# Fitting a helical minibinder to a YlxR family protein

This site poses a problem of mixed chemistry. Nonpolar side chains on helices, strands and loops lie close to acidic and basic ones, so a binder has to cover greasy surface while leaving the nearby charges with water or a partner. The target is a YlxR family protein from the Terrabacteria group, and the binder is a 64-residue minibinder. All structures and binding outcomes here come from computation, and none has been measured.

Target sequence: MSAGRKTHGRTCIACRQVADKPELVRVVRAVDGFIHIDPSGKVNGRGAYVHPRQQCFDAAIRRRRFDHALKVRLQEDDTDKLLKDFERLKNVIEFDAHKEGDSS

Starting binder: SRREFKRRIIRLAFGYYHDKDPEERARIRAEYRELAREFGGNPKYREYVDRLEALMNELDAEDQ

Backbone model:
Amino acid sequence: MSAGRKTHGRTCIACRQVADKPELVRVVRAVDGFIHIDPSGKVNGRGAYVHPRQQCFDAAIRRRRFDHALKVRLQEDDTDKLLKDFERLKNVIEFDAHKEGDSS
Amino acid sequence: SRREFKRRIIRLAFGYYHDKDPEERARIRAEYRELAREFGGNPKYREYVDRLEALMNELDAEDQ
């Protein structure tokens, strides 16, 4: 049996597609109760993974996918902070899929 | 690799945004320069390198 790639199998909570770990960002409910984006992946707490793109963040918030994944009801302040953080960073972190091209 | 590049860009951007500690930001900028040197010759990677630099400059101005 070939060893699986441990970084595969992460599922985006918004679109439900499986993606490699580096393609997703973690949102964490930390032990102190704050909900924030966790780029290190090292913050203790319950985590959820989502594509760093507008449509996935928007869908996860509107459909309460973070609530389910983090086992908490996100308040307006929580969702506002998540969207504000993402929107500030999106033009840096949202990679165009059609420009990835195989450069083999 | 392309996936490694994407991961590094995402990590640096969020790190700079979340951590206003000048020492940490200096470390992130040093890593940014290594990334720019390694990948900046390819136009597709250069675009994101430039966007990261612009973000860091904007955050510095806002936080100073």

Binder helix 1 runs along target P22, I37, P39, L89, V92, I93 and F95, while helix 3 faces the stretch from target R88 to K99. Each round alters the reference, meaning the best design so far, and is judged against it. Substitutions are always in the binder.

## Aromatic side chains and their neighbors

Round 1 tests K6L/Y17F/Y48W. Binder K6 lies against target F95 and pairs with E100. Binder Y17 hydrogen-bonds to target D85 and rests on R88 and L89, while binder Y48 meets target F95 and the D96 backbone. The set is predicted to diminish binding sharply, and no reliable complex emerges. Losing the lysine charge or the Y17 hydroxyl could matter, as could the bulk of tryptophan.

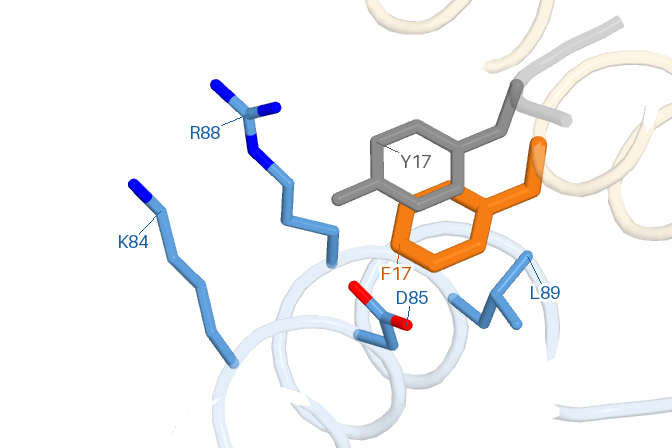
Y17F near target K84, D85, R88 and L89, with the old side chain in gray, the new one in orange and target residues in blue. In every panel, a dashed line is a polar contact in that particular model; the discussion ignores those that don't recur across predictions.

Round 2 brings Y17E/K44Q/L55Y. Besides Y17, this replaces binder K44, which bonds to the backbone of target K99, and binder L55, which sits on target L89 and V92. It underperforms badly in silico, with no dependable placement on the target. A glutamate at 17 would face the like charge of target D85, and tyrosine may be too large for position 55.

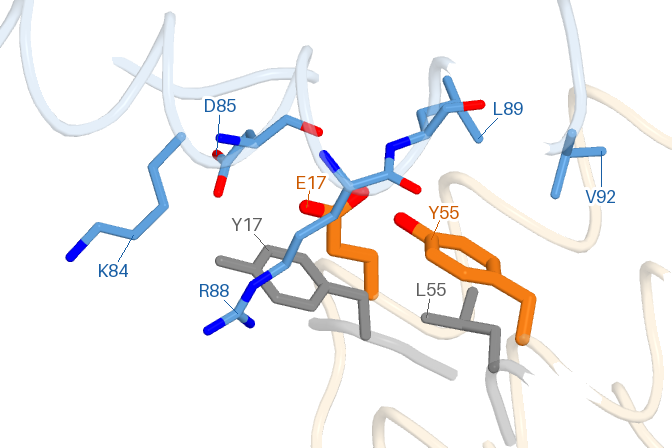
Y17E and L55Y with target D85, R88, L89 and V92.

In round 3 the substitutions are R2K/F14L/E62Y. Binder R2 only grazes target K99 and E100, binder F14 nestles among target I37, P39, L89 and I93, and binder E62 forms a salt bridge with target R88. Predicted binding falls steeply, and the binding mode becomes uncertain. Leucine may underfill the space left by the ring, but the loss of an ion pair is also a candidate.

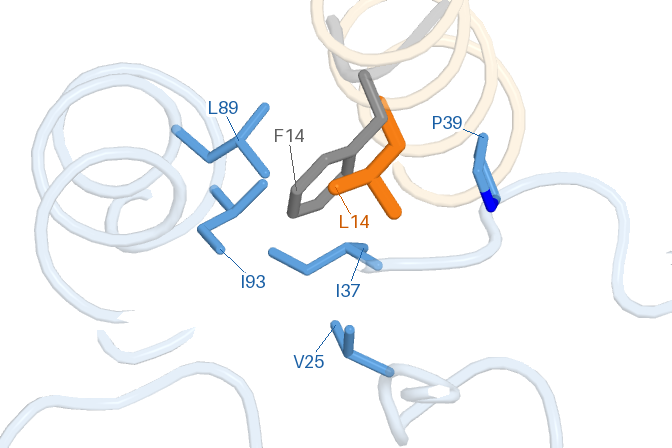
F14L among target V25, I37, P39, L89 and I93.

Round 4 combines K6L/I10E/Y48L, changing three binder residues that all touch target F95; I10 also lies on target I93. The variant underperforms by a wide margin in silico and finds no convincing pose. A carboxylate between nonpolar groups is a plausible cause, though the polar contacts of K6 and Y48 are removed too. The starting design is still the reference.

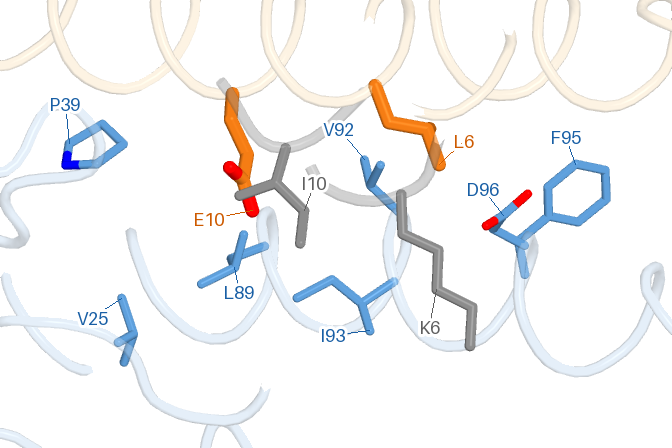
I10E and K6L near target V92, I93, F95 and D96.

## Helix 1 along the nonpolar surface

Round 5 makes a single substitution, R7P, where the binder's arginine leans on target P22. It is predicted to boost binding and becomes the reference. P7 touches the same target proline, so the contact alone does not explain the gain. Proline usually strains a helix, but here a compact, uncharged ring may suit its neighbor or subtly reposition the helix. In this model, binder I10 keeps target I93 but no longer packs on F95.

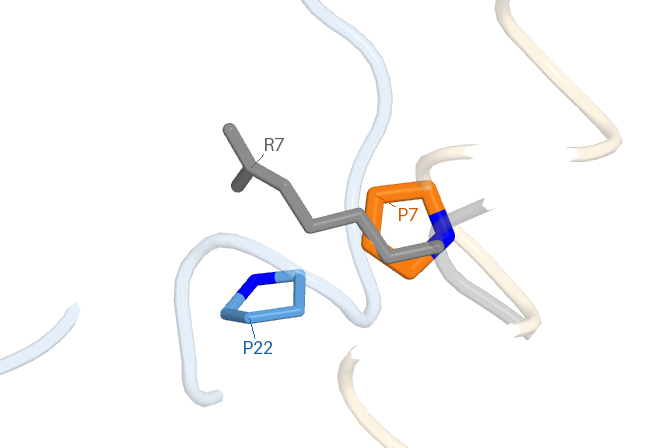
R7P beside target P22.

Round 6 tries I9V/I10M/H18Y. Binder I9 covers target V92 and F95, I10 covers target I93, and H18 now just skims target K81 and D85. Predicted binding is essentially unchanged, so the reference stays. V9 keeps both partners, M10 extends to target P52, and Y18 lies on target I37 while hydrogen-bonding to D85. Binder R51 gains contact with target V92 as Y48 loses it. The added contacts may be offset by the smaller valine.

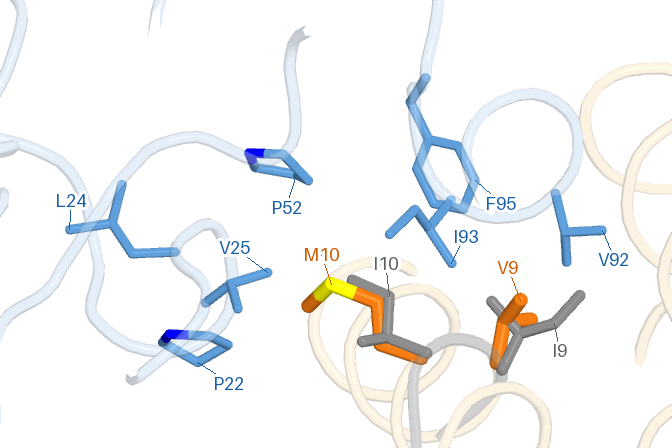
I10M and I9V near target P52, V92, I93 and F95.

Round 7 introduces A13M/F14Y/R51G. Binder A13 sits just at the edge of contact with target L89, V92 and I93, F14 occupies its nonpolar hollow, and R51 lies along target N91 and bonds to its backbone. A large drop in binding is predicted, with no trustworthy pose to inspect. Methionine could crowd the interface, the new hydroxyl could be buried without a partner, and glycine both removes a hydrogen bond and tends to loosen helices.

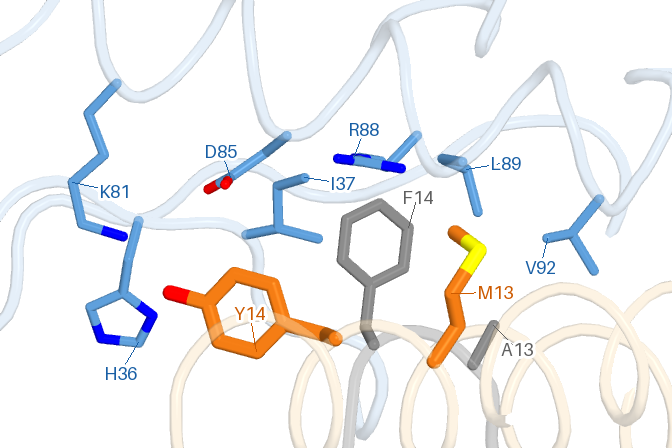
F14Y and A13M near target I37, D85, L89 and V92.

Round 8 consists of I10D alone, replacing the binder isoleucine on target I93. It strongly underperforms in silico. D10 stays against I93, but the binder shifts: its F5 and K6 leave target F95, and its I9 leaves V92. New contacts from binder K6, A13 and F14 to the target's I93 backbone, V92 and P52, respectively, do not compensate. The likely cost is stripping water from a charge on a nonpolar surface, which would also fit I10E in round 4.

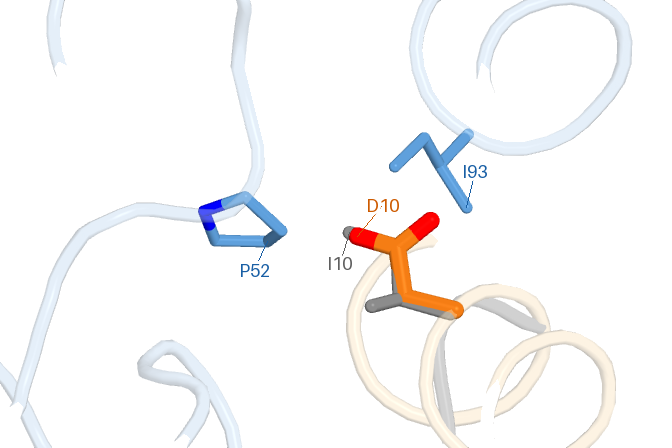
I10D near target P52 and I93, with the old binder laid onto the new pose.

## Helix 3 and the surrounding contacts

Round 9 applies R3A/N42H/Y48E. Binder R3 pairs with target D20, loop residue N42 has no lasting target contact, and Y48 spans target V92 and F95 while bonding to the D96 backbone. The combination is predicted to diminish binding greatly. Neither A3 nor H42 holds a contact, and E48 still touches target F95 but puts its charge near D96. Binder F5, K6 and I9 all lose F95, although binder R11 picks up target P39. Repulsion and the missing salt bridge may together loosen this end of the interface.

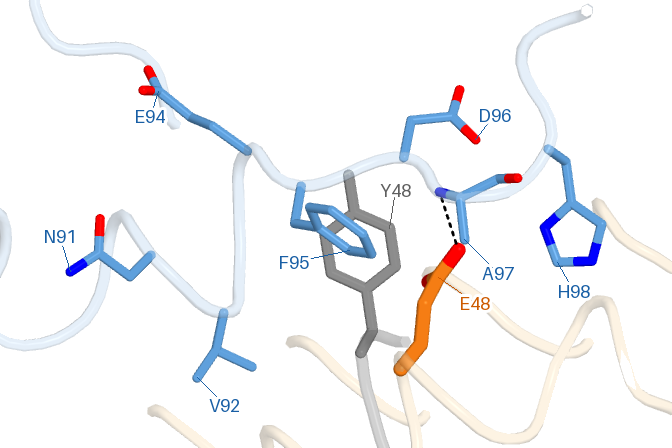
Y48E near target V92, E94, F95 and D96.

Round 10 examines K6Y/Y45L/L52A. Binder K6 contacts target F95 and E100, Y45 has no regular partner on the target, and L52 presses on target V92. In silico the variant falls far short of the reference, and its position is unresolved. Alanine might leave a gap over V92, while the other substitutions could disturb the F95 contact or the binder's own fold.

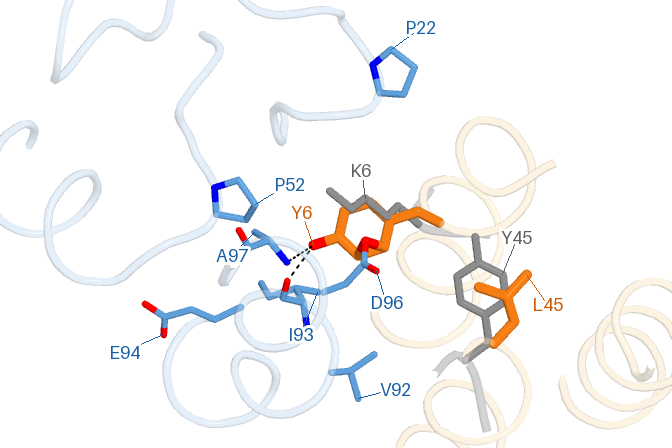
K6Y and Y45L near target P22, V92, I93 and D96.

For round 11, F14Y/Y17V/L52M alters the binder's phenylalanine in the hollow, its tyrosine on target D85, R88 and L89, and its leucine on target V92. Binding is predicted to diminish severely, and no credible complex forms. Valine can neither match the tyrosine's reach nor hydrogen-bond through its side chain. F14Y has now appeared in two poor sets, though never alone.

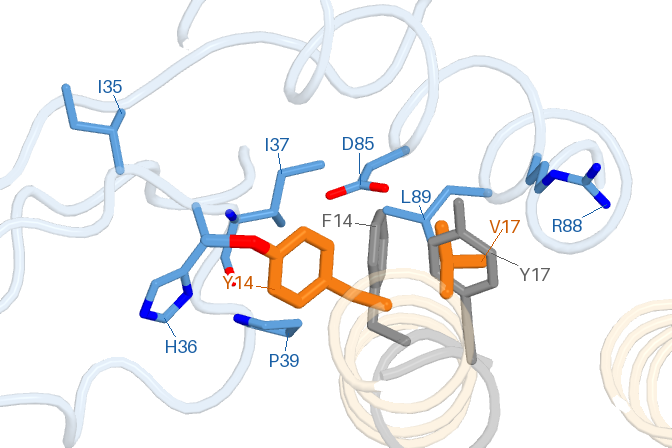
F14Y and Y17V near target I37, P39, D85, R88 and L89.

Round 12 takes N42H/R51Q/L55M. Binder N42 is out of steady contact, R51 holds the backbone of target N91, and L55 lies over target L89 and V92. The design underperforms heavily in silico, without a well-defined pose. Although the helix substitutions look mild, glutamine may be too short to replace arginine, and methionine is more flexible than leucine.

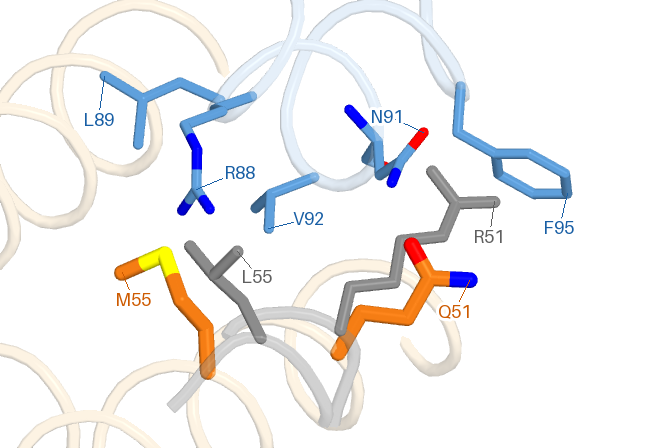
L55M and R51Q near target R88, L89, N91 and V92.

Round 13 joins I9E/H18R/R51I. Binder I9 rests on target V92 and F95, H18 brushes target K81 and D85, and R51 again starts from target N91. The prediction is much weaker binding, with the arrangement of the chains in doubt. Glutamate would bring charge onto nonpolar surface, and isoleucine cannot supply the arginine's hydrogen bond.

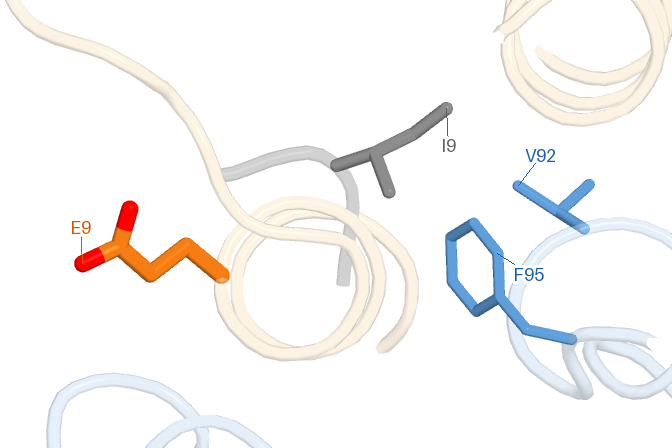
I9E near target V92 and F95, with the variant laid onto the earlier design's pose.

Round 14 tests R51W/E58Q/L59A. Along with R51 on target N91, it replaces binder E58, which is salt-bridged to target R88, and binder L59, which scarcely reaches R88. This set, too, is predicted to diminish binding drastically and yields no firm pose. A bulky ring at 51 or the neutralized charge at 58 could be responsible. The R7P design remains the reference.

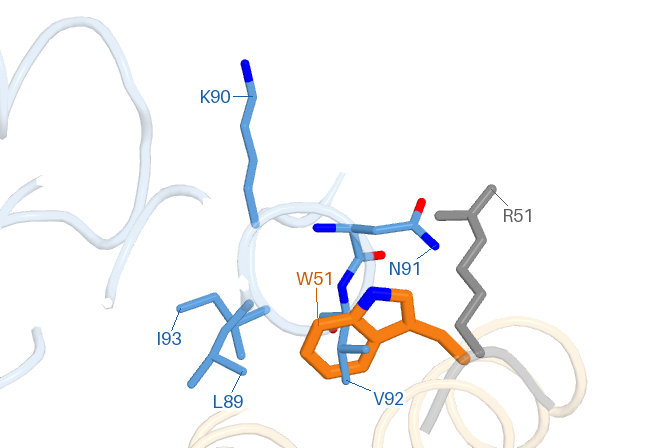
R51W near target L89, N91 and V92, with the variant laid onto the earlier design's pose.

## The central hollow and the charged rim

Round 15 brings together K6Q/I10M/H18Y. Binder K6 touches target F95 and pairs with E100, I10 sits on target I93, and H18 is at the fringe of target K81 and D85. The variant outperforms the reference in silico, and all three substitutions carry forward. Q6 keeps F95 but gives up the salt bridge, M10 bridges target P52 and I93, and Y18 covers target I37 and P39 while hydrogen-bonding to D85. Broader coverage probably helps. However, round 6 shared I10M/H18Y without a gain, so K6Q, the retention of I9, or both appear to matter.

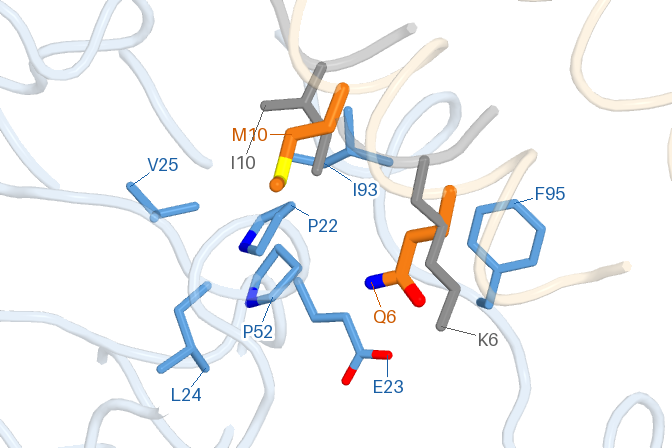
I10M and K6Q near target P22, P52, I93 and F95.

Round 16 isolates E58L, at a binder glutamate paired with target R88. It is predicted to diminish binding and is dropped. L58 hardly reaches the arginine, which suggests that the charge pairing is useful even with binder E62 nearby.

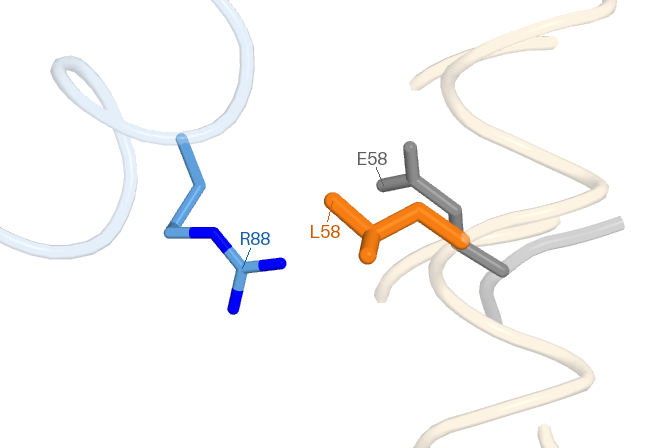
E58L opposite target R88.

Round 17 makes F14M/K44E/E47R. Binder F14 now contacts target V25, I37, P39, L89 and I93, while neither K44 nor E47 holds a steady contact. The set is predicted to boost binding and becomes the reference. M14 keeps target V25, P39 and L89 but releases I37 and I93, which binder Y18 and M10 still cover. E44 has no stable partner, and R47 forms a salt bridge with target D96. Binder A13 settles onto target V92, binder Y48 trades a backbone bond at target E94 for one at D96, and binder L55 loses target L89. The new ion pair or the methionine's adaptable shape may explain the gain, but their shares cannot be separated.

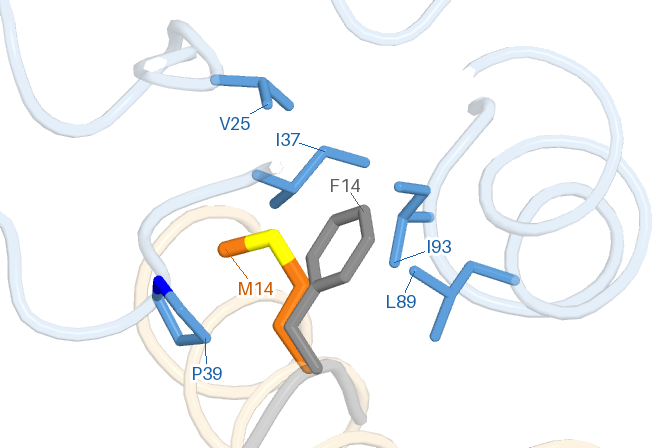
F14M among target V25, I37, P39, L89 and I93.

## What the site asks of a binder

The best design overall is that of round 17, carrying K6Q/R7P/I10M/F14M/H18Y/K44E/E47R. It far outperforms the starting binder in silico, and its interface is modelled with confidence.

Final binder: SRREFQPRIMRLAMGYYYDKDPEERARIRAEYRELAREFGGNPEYRRYVDRLEALMNELDAEDQ

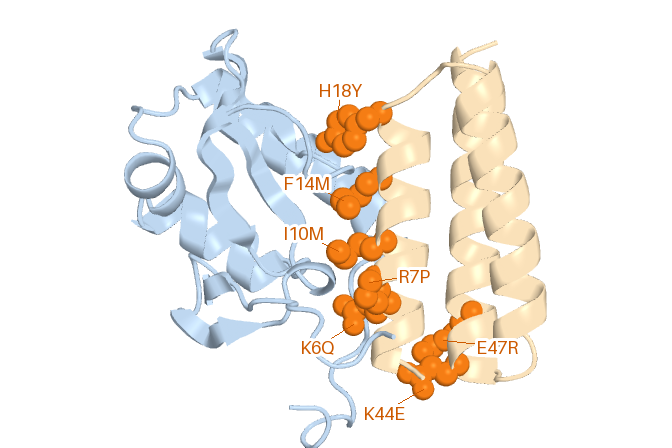
The whole final complex, with the target in pale blue, the binder in pale orange and side chains that differ from the start as orange spheres.

The predictions favor a continuous nonpolar face on helix 1. Binder F5 and I9 cover target F95, P7 meets target P22, M10 lies on target P52 and I93, and M14 fills the hollow by target V25, P39 and L89. Target V92 is enclosed by binder I9, the small A13, Y48, L52 and L55.

Around that core, the models favor side chains that both pack and hydrogen-bond: binder Y17 and Y18 at target D85, Y48 at the target D96 backbone, and R51 at the target N91 backbone. Every set that replaces Y17, Y48 or R51 fares much worse in silico, although none tests those positions singly. At the rim, the favored design matches charges, with binder R3 opposite target D20, R47 opposite target D96, and E58 and E62 opposite target R88.

The clearest things to avoid, each predicted from a single substitution, are aspartate at binder position 10 and leucine in place of the glutamate at 58. Combined substitutions also caution against acids at binder positions 9, 17 and 48, and against tyrosine at 14.